The target is the NTP pyrophosphohydrolase MazG putative catalytic core domain-containing protein from bacteria.

Target sequence: MPTTVSRWILKCHQAARKKGFWDKERNVGEALMLVVSELGEAIETHRTGAFGIGQKDTFEDEIADALIRLFDLCGGLGIDIEKQMEWKMAFNEKREVRHGKAY

Starting nanobody binder, numbered sequentially along the chain: QVQLQESGGGLVQPGGSLRLSCAASGFTSSLFYISWVRQAPGEGREWVSDISWNLGLTFYADSVKGRFTIARDNVKNTLYLLMDSLKSDDTAVYYCARARNDPASKDVGAYAHWGQGTQVTVSS

This is the structural model for those sequences.
Amino acid sequence: MPTTVSRWILKCHQAARKKGFWDKERNVGEALMLVVSELGEAIETHRTGAFGIGQKDTFEDEIADALIRLFDLCGGLGIDIEKQMEWKMAFNEKREVRHGKAY
Amino acid sequence: QVQLQESGGGLVQPGGSLRLSCAASGFTSSLFYISWVRQAPGEGREWVSDISWNLGLTFYADSVKGRFTIARDNVKNTLYLLMDSLKSDDTAVYYCARARNDPASKDVGAYAHWGQGTQVTVSS
């Protein structure tokens, strides 16, 4: 049964392919910088107090934009990000034994 | 080194079905897309379908959507194209191919690894 994360990866990547974003080989650095741009917009909306679900140009909207771009990238590169997140969360639960890992 | 070999082509009547296979080997990772591409007589190469090897995500050209099904078997390292409701304009040499950098792409000019092709002829 597909997970919620796998469904979002398909949905986001399919939408991007329909719009032609993957018609040519994608520059991964550029794709990542666009995610950074959305997070930059999220900072601005947080600073100015622009909040709200279902509204354009809010903190929630910019976070969603960043996630949509990341899920599209995972789909395009074939990354099973859910599996990687599960591994990382288990690793992080052991951090009190190995405290000091930065990021 | 990546090696791709197609099989399963043949002569079939309009409305018929075929299953193409592509034996694949030499991959160092599962983070790639692999495609079916076809070339009709006197035409350029046309992207038909692709699948992400690791995730199993599938995509189709509008001309084959609903009639063709791409699948892969990770155990046998084999890519399939199940072709139903074949039409005369599906006549072509069919190749399995992939890009050198592993992203999804319809840009067949960027593909680095190609099989030798298998002929599909749809004729009454």

All structures and binding effects described here are computed predictions, not measurements.

## Mutant 1: D107E

Problem. D107E lengthens an acidic side chain in the binder's CDR3. The starting design cannot be placed reliably on the target, so the partners of Asp107 are unknown. Is the target predicted to be bound less tightly after D107E?

Solution. Yes, less tightly, and the starting design remains the baseline. The mutant's placement is also uncertain, so contacts cannot explain the result.

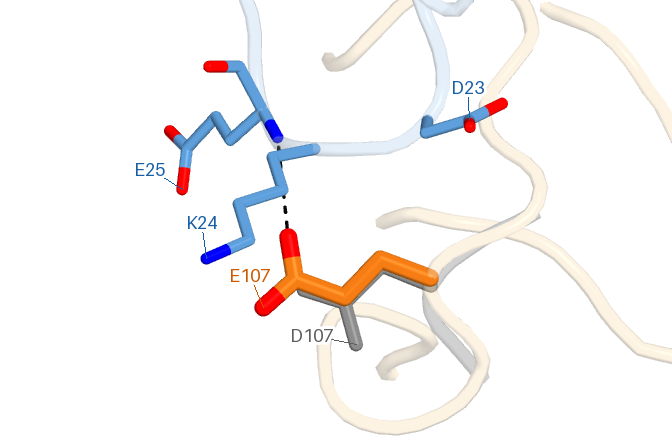
D107E near target Asp23, Lys24 and Glu25, with the old side chain gray, the new one orange and target residues blue. Throughout, dashed lines are the polar contacts of just the one model drawn; a bond that most other predictions lack is treated as absent in the text.

## Mutant 2: L55S

Problem. L55S replaces Leu55 in CDR2, whose contacts are likewise undefined, with a small polar serine. Say whether this hurts or helps predicted binding.

Solution. It hurts, and leucine stays. There is still no trustworthy model of the complex, so blaming the loss of hydrophobic surface is only a guess.

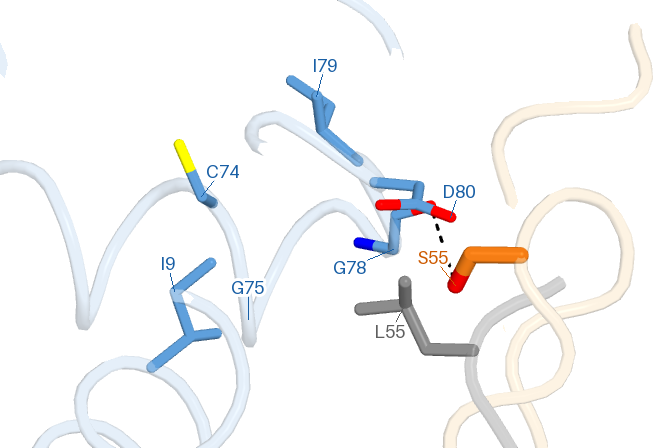
L55S with target Ile9, Gly78, Ile79 and Asp80.

## Mutant 3: P103S

Problem. Pro103 lies in CDR3 and has no assignable partners in the baseline. Assess whether the P103S mutant is likely to gain or lose affinity.

Solution. It is likely to gain a great deal, and P103S enters the baseline. The binder now takes a credible position, with Ser103 just grazing target Trp22, Gly76 and Leu77. Such light contact suggests that the benefit comes from the backbone: replacing proline frees the loop's geometry and restores an amide hydrogen.

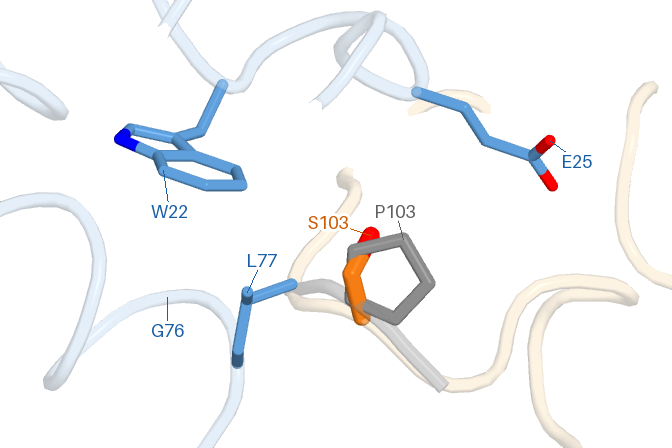
P103S with target Trp22, Glu25, Gly76 and Leu77.

## Mutant 4: S105W

Problem. Ser105 in CDR3 skims the target loop from Trp22 to Glu25. Does the bulkier S105W mutant represent an improvement in predicted binding?

Solution. No, a regression, so serine stays. Trp105 rests against target Arg17 and Trp22 and hydrogen-bonds to the Trp22 backbone, but binder Ala104 loses its backbone hydrogen bond with target Gly76. Accommodating the indole probably displaces that neighbor, costing more than the new contacts return.

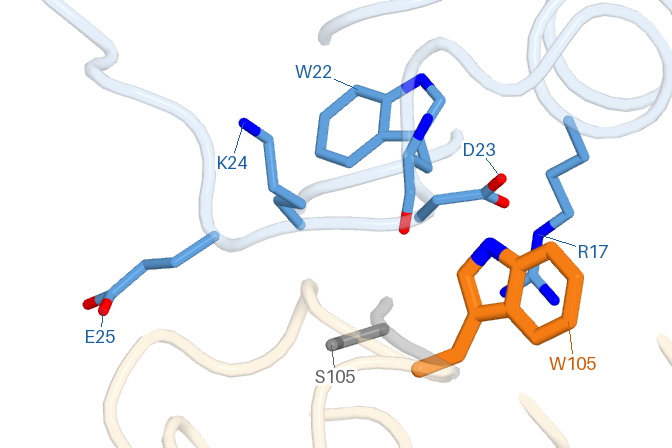
S105W with target Arg17 and Trp22 through Glu25.

## Mutant 5: F59E

Problem. Phe59 in CDR2 lies along a target helix, against Leu10, His13, Gln14 and Arg17. Is the target predicted to be bound less tightly after F59E?

Solution. Yes, less tightly, and the baseline stands. Glu59 keeps only the contact with Arg17, although binder Tyr33 gains a hydrogen bond to target His13. An acid near arginine may look attractive, but it apparently cannot replace a ring that covers the helix face.

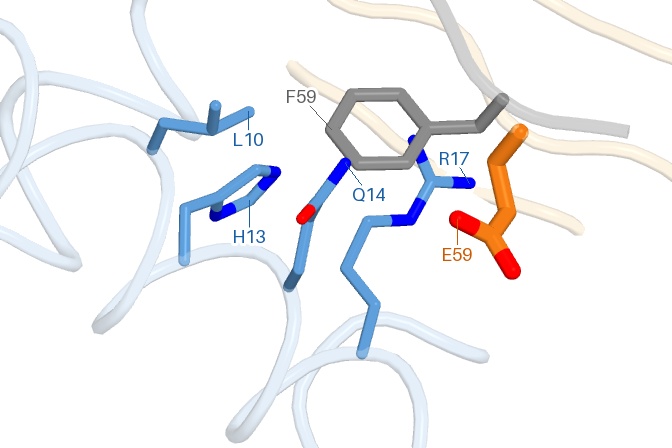
F59E with target Leu10, His13, Gln14 and Arg17.

## Mutant 6: Y33F

Problem. Tyr33 in CDR1 hydrogen-bonds to the backbone of target Gly75 and sits against Gly76. Say whether Y33F, which removes its hydroxyl, hurts or helps predicted binding.

Solution. It hurts badly, and tyrosine is retained. The mutant can no longer be positioned with confidence. Glycines leave the target's backbone accessible, and the hydroxyl's bond there probably helps locate the binder.

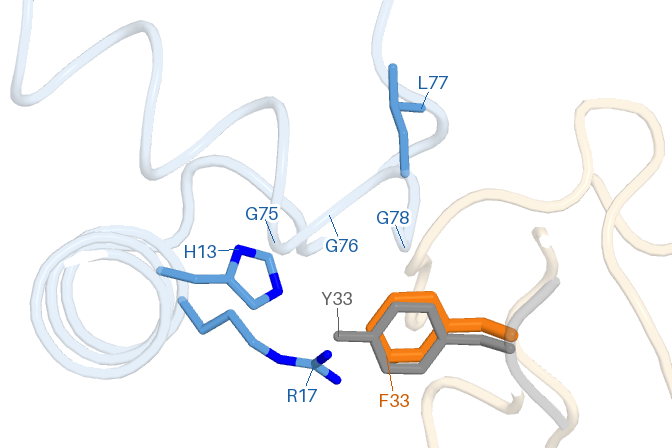
Y33F with target His13, Arg17, Gly75 and Gly76.

## Mutant 7: N101F

Problem. Asn101 in CDR3 leans against target Glu25. Assess whether the N101F mutant is likely to gain or lose affinity.

Solution. It is likely to gain affinity, and N101F joins P103S in the baseline. Phe101 keeps the contact and adds a backbone hydrogen bond to Glu25. The backbones of binder Asp102 and Ser103, and the Ser103 hydroxyl, now bond to that glutamate too. The ring may favor a loop shape that turns these donors toward the carboxylate.

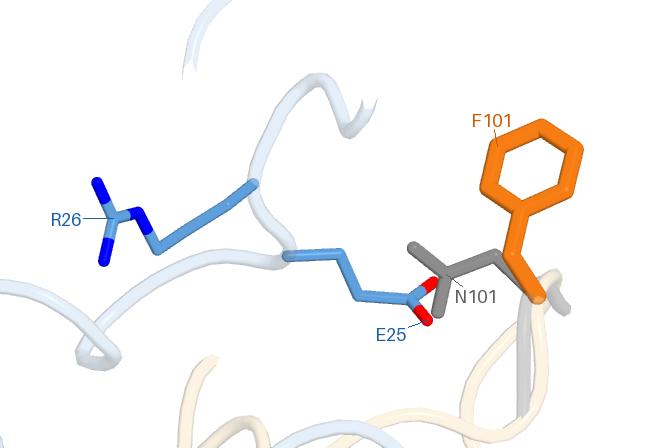
N101F with target Glu25 and Arg26.

## Mutant 8: R100L

Problem. Arg100 in CDR3 hydrogen-bonds to target Glu25 through its backbone. Does the R100L mutant represent an improvement in predicted binding?

Solution. No, a large regression, so arginine stays. Leu100 only brushes target Gly76 and Leu77. Binder Phe101 picks up target Trp22 and Lys24, and binder Asp102 bonds to His13, but binder Tyr33, Asn54 and Ala99 lose contacts with Gly76, Gly78 and Glu25, respectively. The binder seems to have shifted, suggesting that the arginine side chain supports the original arrangement indirectly.

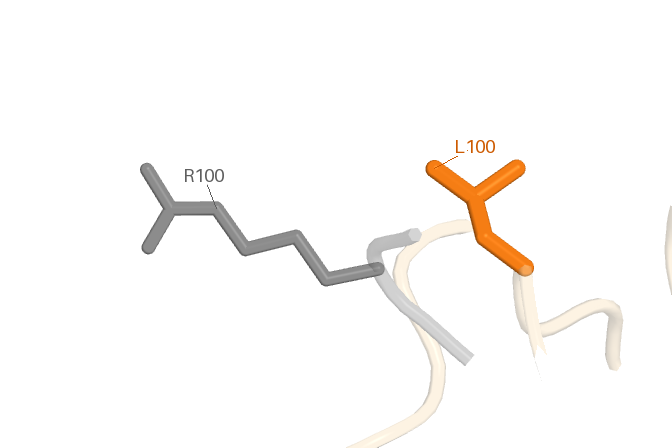
R100L with the old binder laid onto the new pose and no target residue close enough to draw.

## Mutant 9: A104P

Problem. Ala104 in CDR3 touches target Trp22 and shares a backbone hydrogen bond with Gly76. Is the target predicted to be bound less tightly after A104P?

Solution. No, about equally tightly, and the baseline keeps alanine. Proline, lacking an amide hydrogen, gives up that bond but nestles against target Arg17, Trp22 and Gly76. Binder Ser103 gains contact with Trp22, and Ser105 bonds to the target's Asp23 backbone. Meanwhile, target Glu25 loses its contact with Ala99 and its backbone bonds from Arg100 and Phe101. The gains and losses appear to cancel.

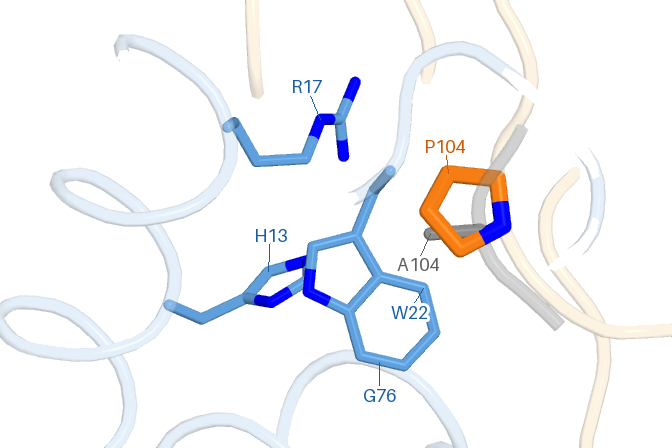
A104P with target His13, Arg17, Trp22 and Gly76.

## Mutant 10: L55F

Problem. In the current baseline, Leu55 of CDR2 rests on target loop residues Gly78, Ile79 and Asp80. Say whether L55F hurts or helps predicted binding.

Solution. It hurts, and leucine remains. Phe55 keeps those partners and also reaches target Ser6 and Ile9. However, binder Asn54 loses its hydrogen bond to the Gly78 backbone, and binder Lys106 loses its salt bridge with target Asp23. The larger ring may nudge the binder away from these polar partners.

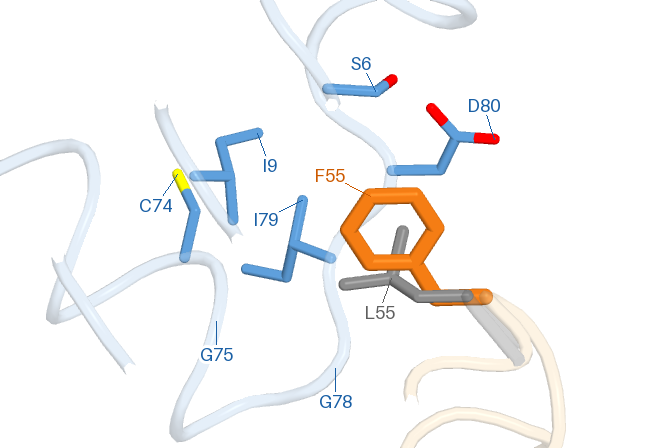
L55F with target Ser6, Ile9, Gly78, Ile79 and Asp80.

## Mutant 11: L31G

Problem. Leu31 in CDR1 makes a hydrophobic contact with target Ile79. Assess whether the L31G mutant is likely to gain or lose affinity.

Solution. It is likely to lose affinity and is set aside. Gly31 has only faint contact with target Leu77 and Gly78. In CDR3, Arg100 and Asp102 lose their backbone bonds to target Glu25, and Lys106 its salt bridge with target Asp23. A missing side chain and a more flexible backbone plausibly loosen the fit well beyond CDR1.

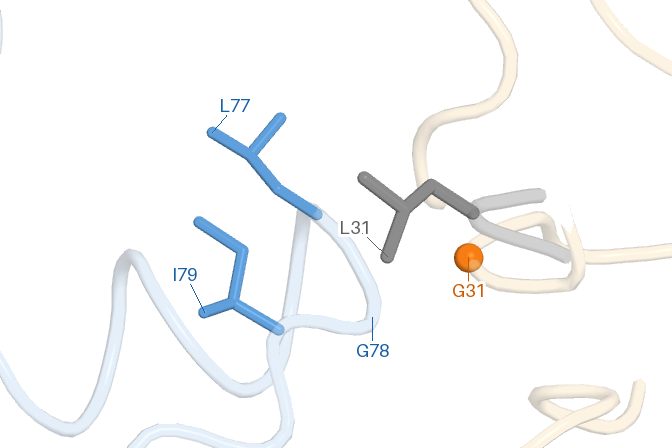
L31G with target Leu77, Gly78 and Ile79.

## Mutant 12: L57R

Problem. Leu57 in CDR2 sits against Leu10 on a target helix. Does the L57R mutant represent an improvement in predicted binding?

Solution. No, a severe regression, and the baseline is unchanged. The modelled complex becomes too uncertain to read contacts from. A likely cause is that a charged group is costly to strip of water beside a hydrophobic patch.

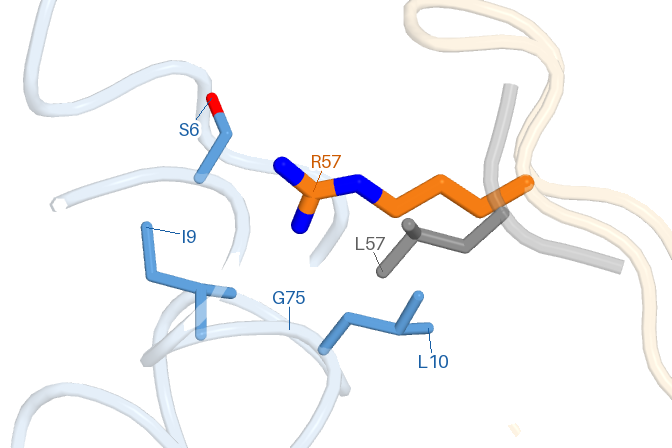
L57R with target Ser6, Ile9, Leu10 and Gly75.

## Mutant 13: L57F

Problem. The same binder Leu57, in contact with target Leu10, now becomes aromatic. Is the target predicted to be bound less tightly after L57F?

Solution. No, more tightly, and L57F joins P103S and N101F in the baseline. Phe57 covers target Ile9 as well as Leu10. Together with the arginine result, this suggests that the site rewards extra size when the added surface is nonpolar.

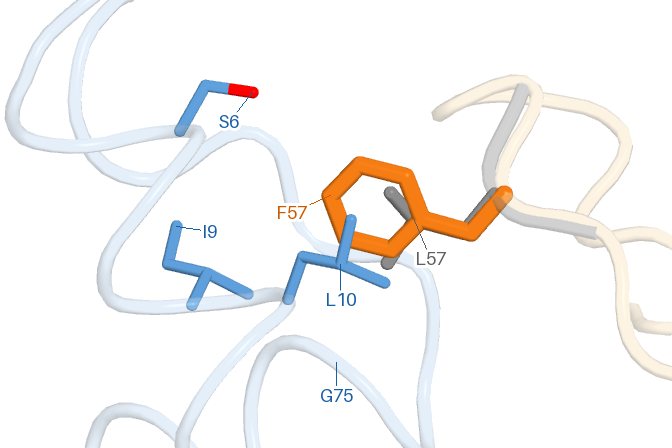
L57F with target Ser6, Ile9, Leu10 and Gly75.

## Mutant 14: Y33F

Problem. In the updated baseline, binder Tyr33 still bonds to the backbone of target Gly75 and touches Gly76. Say whether Y33F hurts or helps predicted binding in this setting.

Solution. It hurts, though less than before, and tyrosine stays. Phe33 lies against Gly75 and Gly76 without the hydrogen bond. The substitutions adopted since the earlier attempt may hold the binder in place, but the hydroxyl still seems to matter.

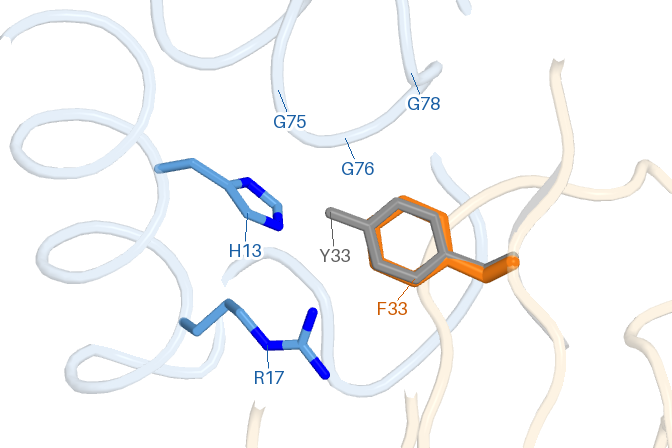
Y33F with target His13, Arg17, Gly75, Gly76 and Gly78.

## Mutant 15: L55N

Problem. Binder Leu55 contacts target Gly78, Ile79 and Asp80, and asparagine is a polar residue of similar size. Assess whether the L55N mutant is likely to gain or lose affinity.

Solution. It is likely to lose affinity and is not kept. Asn55 merely grazes Gly78 and Ile79 and no longer reaches Asp80. Since serine and phenylalanine also fall short, the position appears to prefer a medium-sized hydrophobic side chain.

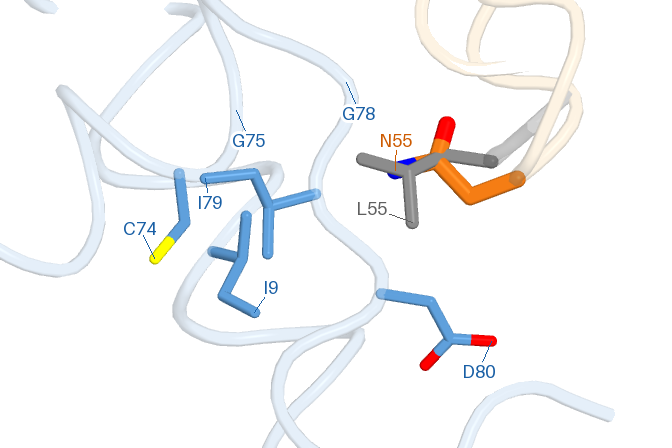
L55N with target Ile9, Gly78, Ile79 and Asp80.

## Mutant 16: S103F

Problem. Ser103 in CDR3 hydrogen-bonds to target Glu25 through both backbone and hydroxyl. Does the S103F mutant represent an improvement in predicted binding?

Solution. No, a large regression, so serine stays. Phe103 presses against target Glu25 and Leu77 but makes neither bond, and binder Phe101 and Asp102 lose their backbone bonds to Glu25 as well. Serine probably suits this position because it is smaller than phenylalanine, less constrained than proline and able to donate to the carboxylate.

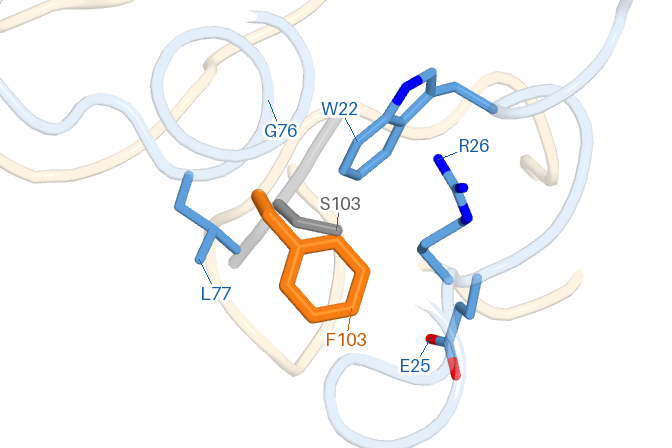
S103F with target Trp22, Glu25, Arg26 and Leu77.

## Mutant 17: A99I

Problem. Ala99 in CDR3 touches target Glu25, and isoleucine offers a larger, branched side chain. Is the target predicted to be bound less tightly after A99I?

Solution. Yes, far less tightly, and alanine is retained. Ile99 still touches Glu25, and binder Lys106 gains contact with target Asp23, but the backbone bonds from Arg100, Phe101 and Asp102 to Glu25 disappear. The added bulk probably wedges the loop away from the glutamate.

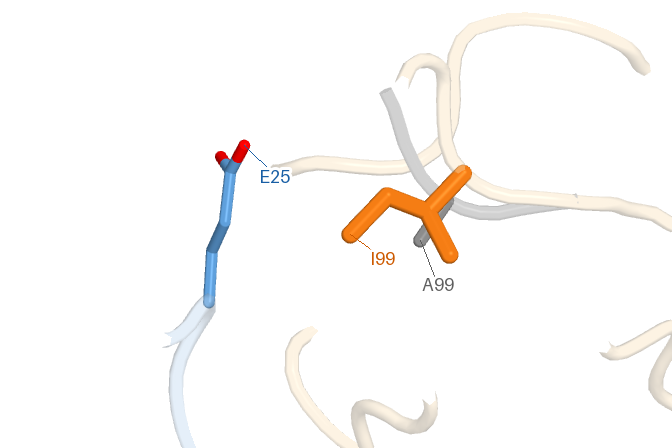
A99I with target Glu25.

## What the predictions favor

The best design carries P103S, N101F and L57F. Its interface is modelled with confidence, and it is predicted to bind far better than the starting design.

Final sequence: QVQLQESGGGLVQPGGSLRLSCAASGFTSSLFYISWVRQAPGEGREWVSDISWNLGFTFYADSVKGRFTIARDNVKNTLYLLMDSLKSDDTAVYYCARARFDSASKDVGAYAHWGQGTQVTVSS

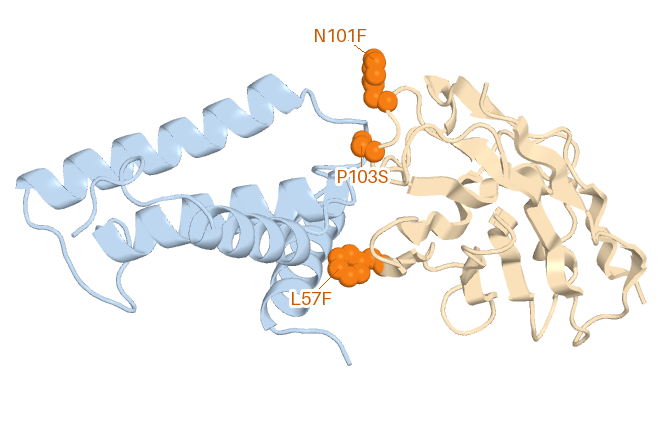
The whole final complex, with the target pale blue, the binder pale orange and the side chains that differ from the start as orange spheres.

The predictions favor a CDR3 that cradles target Glu25 with backbone hydrogen bonds from binder positions 100 to 103. That arrangement does best with a small alanine at 99, arginine at 100, an aromatic ring at 101 and a small hydrogen-bond donor at 103. Further along, binder Ala104 meets target Trp22 and Gly76, while Lys106 and Asp107 pair with the backbone of target Asp23.

In CDR2, they favor aromatic rings at 57 and 59 against the target helix from Ile9 to Arg17, and a medium-sized hydrophobic residue at 55 against Gly78 to Asp80. Polar links complete the modelled interface: binder Asp50 forms a salt bridge with target Arg17, and Asn54 bonds to the Gly78 backbone. CDR1 does best keeping leucine at 31 and the Tyr33 hydroxyl that reaches target Gly75.

The substitutions to avoid put charge at 57 or 59, polarity or a ring at 55, bulk at 99, 103 or 105, or proline at 103. On this target, added contact tends not to improve predicted binding when it costs existing backbone hydrogen bonds.